The binder covered a surface of the target, a phosphoesterase from Bacillota, made up of loops that present charged, polar and hydrophobic side chains. The binder itself was a helical minibinder of 84 residues.

Target sequence: MRILVISDTHKRIKHVMDLMEGDHRFDRIFHLGDLVRDAHDIESLFDIPIDYVAGNCDWGEINVPTEKVVFIQGKKILLTHGHHYYVKHGTNMLKALAKKENYDIILYGHTHMAHEEYEGKCLILNPGSISSPRDGVASFGVLNIDEDGKIHTNIARIS

Starting binder sequence: SKKLTKEELEELVDELIDDFSDKIYMLLDIMKAQGFSLEEQRKIIKAFIEAAIKNAESELLRKDLEENLKGFEKRYEVLKKQQQ

Predicted starting complex, target first:
Amino acid sequence: MRILVISDTHKRIKHVMDLMEGDHRFDRIFHLGDLVRDAHDIESLFDIPIDYVAGNCDWGEINVPTEKVVFIQGKKILLTHGHHYYVKHGTNMLKALAKKENYDIILYGHTHMAHEEYEGKCLILNPGSISSPRDGVASFGVLNIDEDGKIHTNIARIS
Amino acid sequence: SKKLTKEELEELVDELIDDFSDKIYMLLDIMKAQGFSLEEQRKIIKAFIEAAIKNAESELLRKDLEENLKGFEKRYEVLKKQQQ
């Protein structure tokens, strides 16, 4: 299963549209918030399953949860924007959560900066912002989970 | 000093709104931990956003802050109904 992981689109989905209109083949999209309206727009433009959560700028999205647990190929995956875990101050709360809840993958956003690390078996990944990077380079995540549950991931940069 | 393009200004305003919204969540977390009622939380956060609107030096920033206030009031109404 090949998953596009995006976050912090902030009213600009041009790069997402370019990816989806190109030769890329994604089975699913995870949108990690800021803004949920962008995820809705993507959903309306493309016939692809999309899971999304509310970020800190999604105040009016009253029916969208701030986090979601998804199971893919036996892997337990947390989708969160990360603002409730204070991710701008580091990933210590996400690391604690990974151990407590036995997550295989935690996907977060909010910082607009790409990041990848492991806490034990748990992959903790931030795709960065595809449209509003704070580290100078727009980015997105690609998550591959094969039939055996083996995880392959990369963060791709848009030059 | 360099003048910002419209696009650069929009990106700066988006960044300021993101940081401001993060501060509101931190303030809400503190107030909840201190035992503030939902109405007390609403009153304080509303005043905080209204002060930011009053002091906004950019029409783009002011408009986005006003949208944040509307979203906050909408969420407050949902939370109030859940208490009842």

In the starting model, helix 1 of the binder ran from the target's Arg12, past Arg134, Lys88 and Asn56, to Trp59, while helix 3 reached the target's Lys11, Trp59 and Ile62. All structures and binding changes described here were computed, and none was measured. Each variant carried one substitution in the binder and was compared with its parent, the best design up to that point.

## Variant 1: Glu15→Asp

The binder's Glu15, on helix 1, only grazed the target's Arg134. With Glu15→Asp, the binder was predicted to bind about as tightly as the parent, which was retained. The shorter acid formed a salt bridge with that arginine. The target's Arg134 was already paired with the binder's Asp18, so another acidic partner may have had little to add.

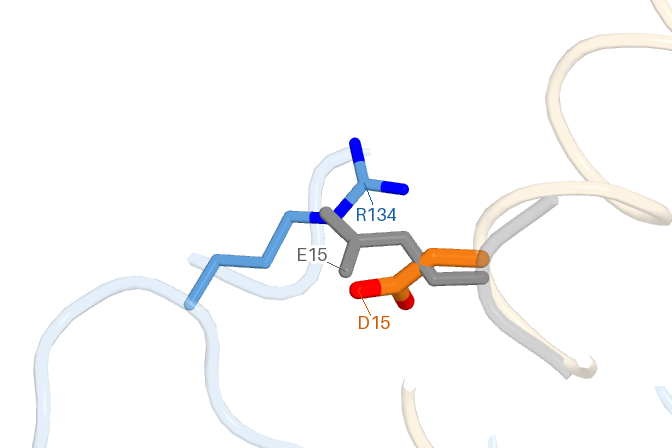
Glu15→Asp beside the target's Arg134, with the old side chain in gray, the new one in orange and target residues in blue. Here and below, any dashes link polar atoms that lie close in one sampled model; the text goes by what most predictions agree on, which may be fewer bonds.

## Variant 2: Tyr25→His

Tyr25, further along helix 1, lay against the target's Asn56, Trp59, His83 and His84. When Tyr25→His was introduced, predicted binding improved, and the variant became the parent.

Histidine gave up the contact with His84, kept the others and made a hydrogen bond to the backbone of the target's Asn56. The binder's Ser21 also gained a hydrogen bond and close contact with the target's Trp59, and the binder's Asn68 came to rest against the same tryptophan. A ring nitrogen able to reach the target backbone probably contributed, as may the closer fit around Trp59.

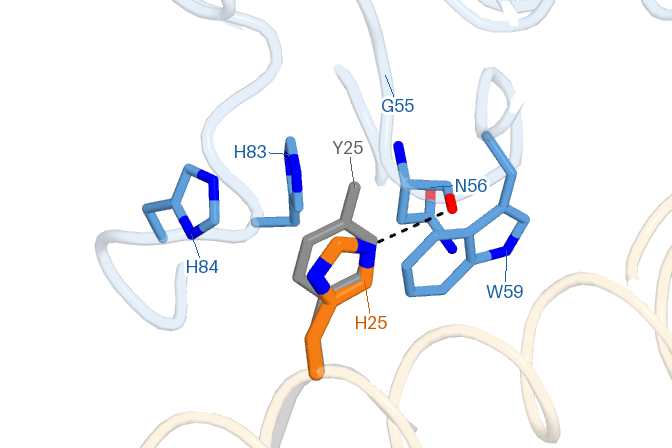
Tyr25→His with the target's Gly55, Asn56, Trp59, His83 and His84.

## Variant 3: Asp18→Ile

Asp18, on helix 1, formed salt bridges with the target's Lys88 and Arg134 and hydrogen bonds with Asn56, one involving backbone. It also sat close to the like charge of the target's Asp34. The computed verdict on Asp18→Ile was a probable loss of affinity, and the substitution was dropped.

Isoleucine touched the target's His10 and Cys57 and preserved the backbone hydrogen bond, but the side-chain polar interactions disappeared. Elsewhere, the binder's Asp19 picked up a salt bridge to the target's Arg134, and its Asn68 a hydrogen bond to Trp59. Neither these additions nor relief from the nearby negative charge seemed to make up for the missing carboxylate.

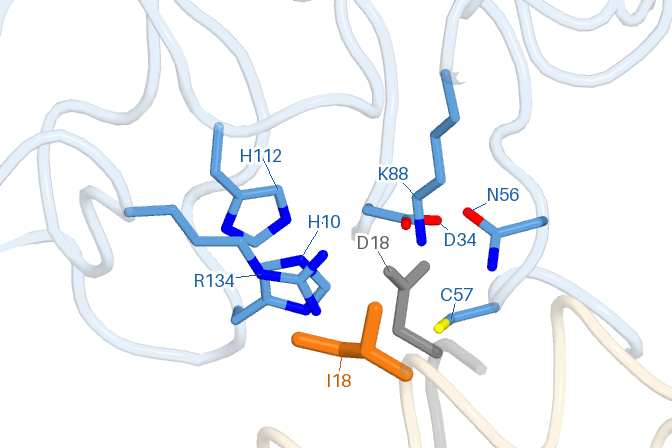
Asp18→Ile among the target's His10, Asp34, Asn56, Cys57, Lys88, His112 and Arg134.

## Variant 4: Asp18→Phe

Asp18→Phe put an aromatic ring in place of the same aspartate, the partner of the target's Asn56, Lys88 and Arg134. In the predictions, this variant fell far short of the parent and was discarded. The binder could not be placed reliably on the target, so no new contacts could be assigned. Loss of the charged network was the likely cause, perhaps compounded by the bulk of the ring.

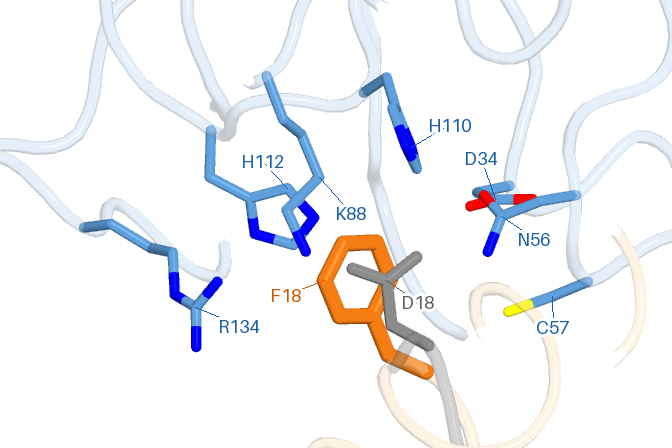
Asp18→Phe with the target's Asp34, Asn56, Cys57, Lys88, His110, His112 and Arg134.

## Variant 5: Asp18→Val

Asp18→Val exchanged the acid that bridged the target's Lys88 and Arg134 for a small, branched hydrocarbon. With this substitution, the binder was expected to bind far less tightly, and the parent stood. Again, the modelled arrangement was too uncertain to interpret.

Because valine is close to aspartate in size, bulk alone could not account for the losses at this position. Isoleucine, phenylalanine and valine all lack charge and side-chain hydrogen bonding, which offered a common explanation. Why isoleucine suffered least remained unclear.

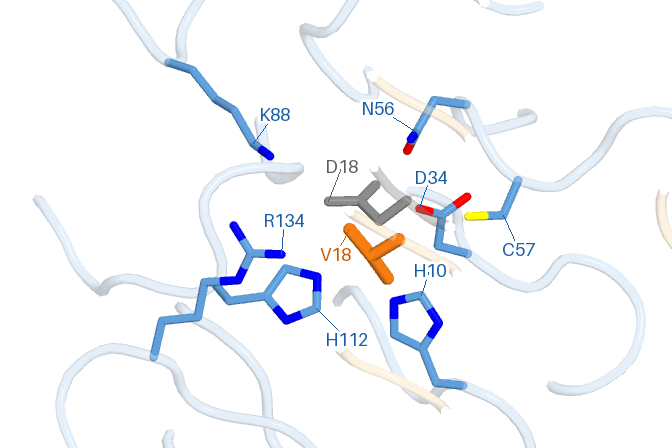
Asp18→Val with the target's His10, Asp34, Asn56, Cys57, Lys88, His112 and Arg134.

## Variant 6: Ile24→Thr

The binder's Ile24, on helix 1, rested against the target's Trp59. Introducing Ile24→Thr left predicted binding essentially unchanged, so isoleucine stayed. Threonine maintained the contact. Both residues branch at the β-carbon, and the smaller, more polar one apparently still offered enough surface to the indole ring.

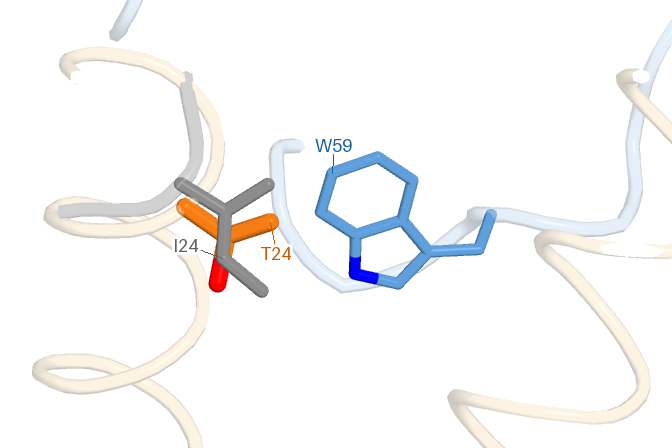
Ile24→Thr next to the target's Trp59.

## Variant 7: Glu15→Tyr

Glu15→Tyr placed a neutral aromatic residue where the binder's glutamate had only brushed the target's Arg134. The modelling suggested no real difference in affinity, and the parent was kept. Tyrosine lay against the arginine, as aromatic rings often do. However, the binder's Asp19 lost its salt bridge to the target's Lys88, and its Asp22 lost a hydrogen bond to Asn56. These changes may have offset any benefit, or the position may simply have mattered little.

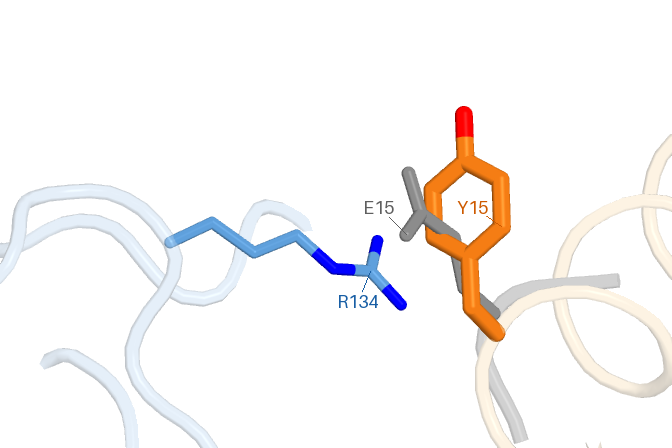
Glu15→Tyr beside the target's Arg134.

## Variant 8: Asp14→Lys

Asp14, on helix 1, formed a salt bridge with the target's Arg12. The charge reversal Asp14→Lys underperformed the parent in predicted binding and was not carried forward.

Lysine touched the target's His10 and hydrogen-bonded to its backbone, but brought a positive charge close to Arg12. The binder's Glu11 took over the salt bridge to that arginine and gained a hydrogen bond to the target's Ser132. Replacing attraction with repulsion at position 14 probably cost more than this rearrangement recovered.

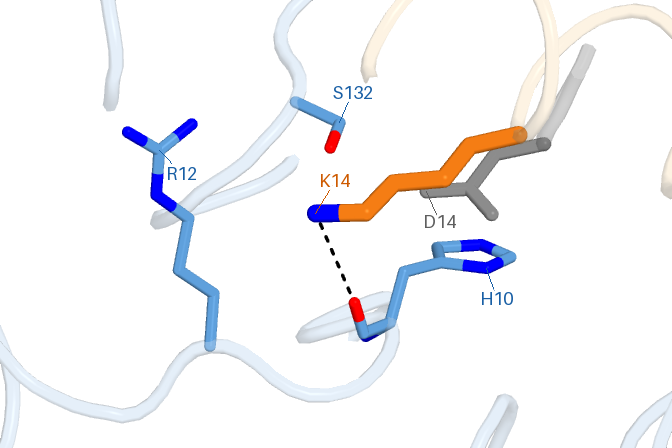
Asp14→Lys with the target's His10, Arg12 and Ser132.

## Variant 9: Asn68→Val

Asn68, on helix 3 of the binder, leaned against the target's Trp59. With Asn68→Val, the binder was predicted to bind more tightly, and this design, which also carried His25, became the parent.

Valine touched the same tryptophan, so the gain was not explained by a new partner. The nature of the contact offered a plausible reason: an amide must shed water to lie against an aromatic ring, whereas valine's methyl groups are favorably buried there.

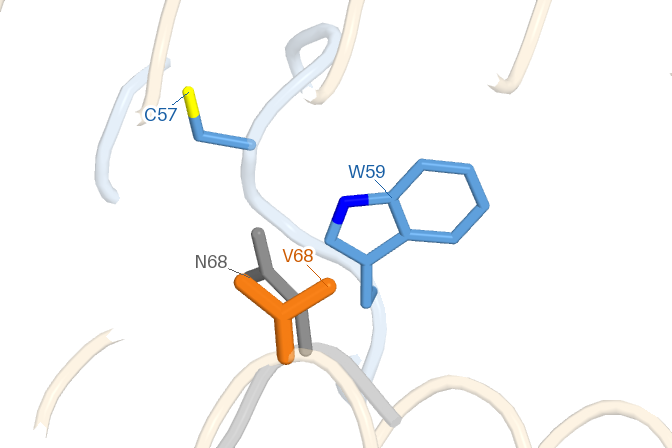
Asn68→Val with the target's Cys57 and Trp59.

## Variant 10: Asp64→Glu

The binder's Asp64, on helix 3, made a salt bridge with the target's Lys11. When Asp64→Glu was introduced, computed binding stayed about the same, and the parent was retained. Glutamate formed the equivalent salt bridge, suggesting that the flexible lysine could accommodate an acid of either length.

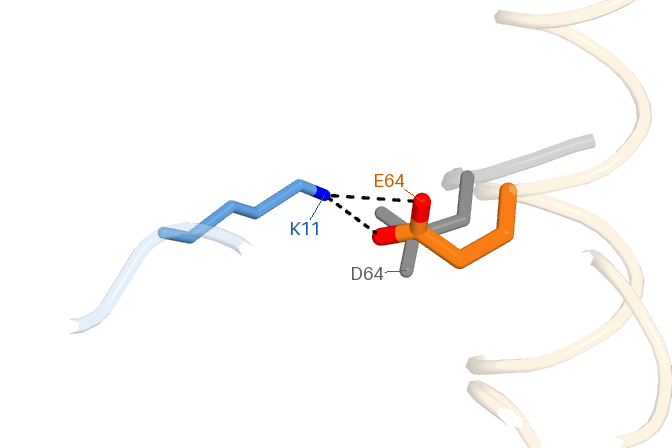
Asp64→Glu opposite the target's Lys11.

## Variant 11: His25→Trp

His25 of the binder hydrogen-bonded to the backbone of the target's Asn56 and contacted Asn56, Trp59 and His83. For His25→Trp, the prediction was probably no real change in affinity, so histidine remained.

Tryptophan kept these interactions and also reached the target's His84, while the binder's Arg75 lost a hydrogen bond to the backbone of the target's Asp58. Since this large ring matched histidine, the earlier gain over tyrosine was unlikely to reflect smaller size. Histidine and tryptophan both have a ring NH, and both made the backbone hydrogen bond that tyrosine lacked.

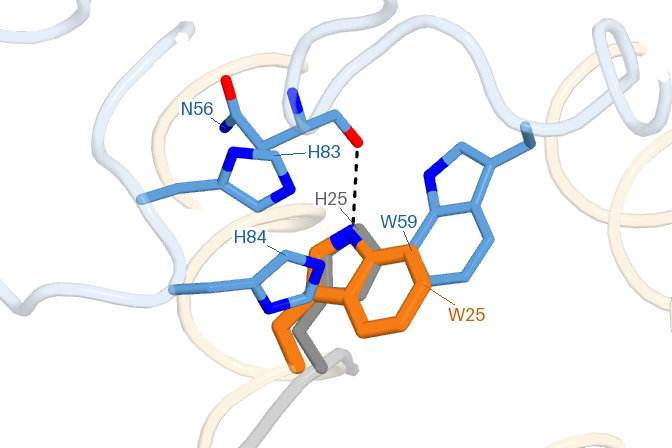
His25→Trp with the target's Asn56, Trp59, His83 and His84.

## Variant 12: Ser21→Thr

Ser21, on helix 1, nestled against the target's Cys57 and Trp59 and hydrogen-bonded to the tryptophan. Ser21→Thr fared worse than the parent in modelled binding and was set aside.

Threonine still touched Trp59, but it lost Cys57 and turned to the target's Asn56 for contact and hydrogen bonding. The binder's Val68 came away from Trp59, its Met26 met the target's Tyr86, and its Arg75 traded a hydrogen bond to the backbone of Asp58 for one to that of Glu61. The added methyl group probably crowded a tight site and disturbed the fit around the tryptophan.

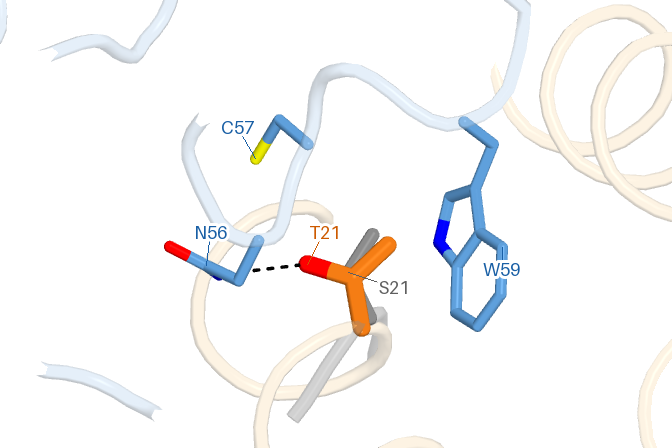
Ser21→Thr with the target's Asn56, Cys57 and Trp59.

## Variant 13: Glu15→Arg

Glu15→Arg reversed the charge of the binder residue that skimmed the target's Arg134. With this substitution, the binder was expected to bind about as tightly as before, and glutamate was kept. The new arginine lay against Arg134 despite their like charges. The absence of a clear penalty, unlike at position 14, suggested a peripheral site where water could screen the repulsion.

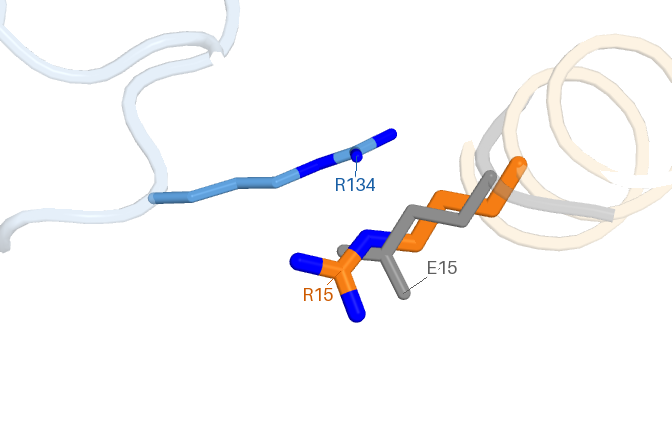
Glu15→Arg beside the target's Arg134.

## Variant 14: Arg75→Asp

Arg75, on helix 3, hydrogen-bonded to the backbone of the target's Asp58 and Trp59 and lay against Trp59 and Ile62. When Arg75→Asp was introduced, predicted binding improved, and the variant became the parent.

Aspartate engaged the next stretch of the target loop, hydrogen-bonding to the backbone of Gly60, Glu61 and Ile62 and touching Gly60 and Ile62. Along helix 3, Gly71 gained a backbone-to-backbone hydrogen bond with the target's Gly60, Leu79 met Ile62, and Gln82 hydrogen-bonded to Asn63. The binder's Leu28 lost contact with Trp59. A carboxylate is well suited to accepting hydrogen bonds from consecutive backbone NH groups, and the shorter side chain probably let the helix settle closer to the loop.

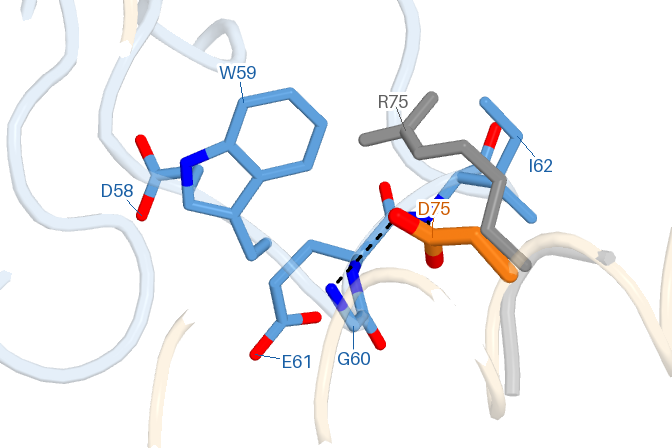
Arg75→Asp alongside the target's Asp58, Trp59, Gly60, Glu61 and Ile62.

## Variant 15: Glu15→Asp

In the new parent, the binder's Glu15 rested against the target's Arg134, and Glu15→Asp was tested again in this setting. The computed result was probably no real difference in affinity, and the parent was retained. Aspartate once more formed a salt bridge with the arginine, supporting the inference that an extra ion pair here was worth little.

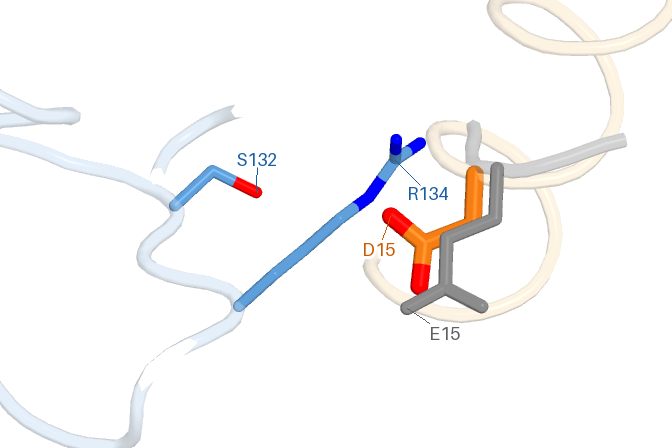
Glu15→Asp with the target's Ser132 and Arg134.

## The resulting design

The best design carried Tyr25→His + Asn68→Val + Arg75→Asp. Its predicted binding was far better than that of the starting binder, and its interface was modelled with confidence.

Final binder sequence: SKKLTKEELEELVDELIDDFSDKIHMLLDIMKAQGFSLEEQRKIIKAFIEAAIKNAESELLRKDLEEVLKGFEKDYEVLKKQQQ

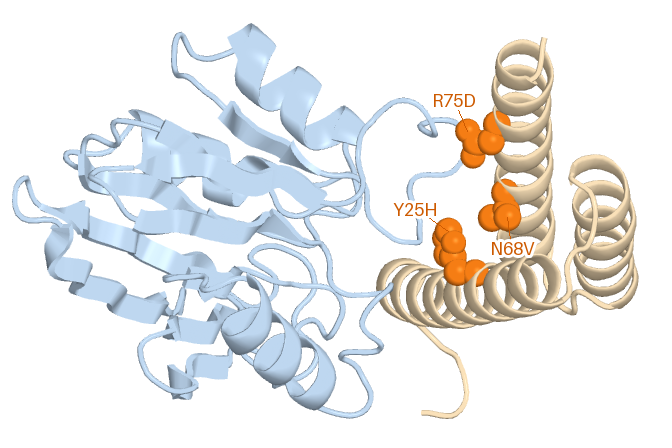
The whole final complex, with the target in pale blue, the binder in pale orange and side chains that differ from the start as orange spheres.

## What the predictions favored

The predictions favored acids on helix 1 facing the target's basic residues. The binder's Asp18, held by the target's Asn56, Lys88 and Arg134, was the most sensitive position tested, and Asp14 paired with the target's Arg12. The binder's Asp19 and Asp22 also reached Lys88, although neither was varied.

Around the target's Trp59, the favored binder residues were a small serine at 21, a nonpolar valine at 68, and histidine or tryptophan at 25 to bond with the backbone of Asn56. The binder's Ile24 and the untested Phe72 completed this enclosure. Against the target's Gly60 to Ile62, a short acid at binder position 75 was preferred to arginine.

The changes to avoid, by these predictions, were hydrophobic residues at binder position 18, a positive charge at 14 and added branching at 21. Position 15 accepted acidic, aromatic and basic side chains alike, while 24 and 64 tolerated the modest changes tried, all without a predicted gain.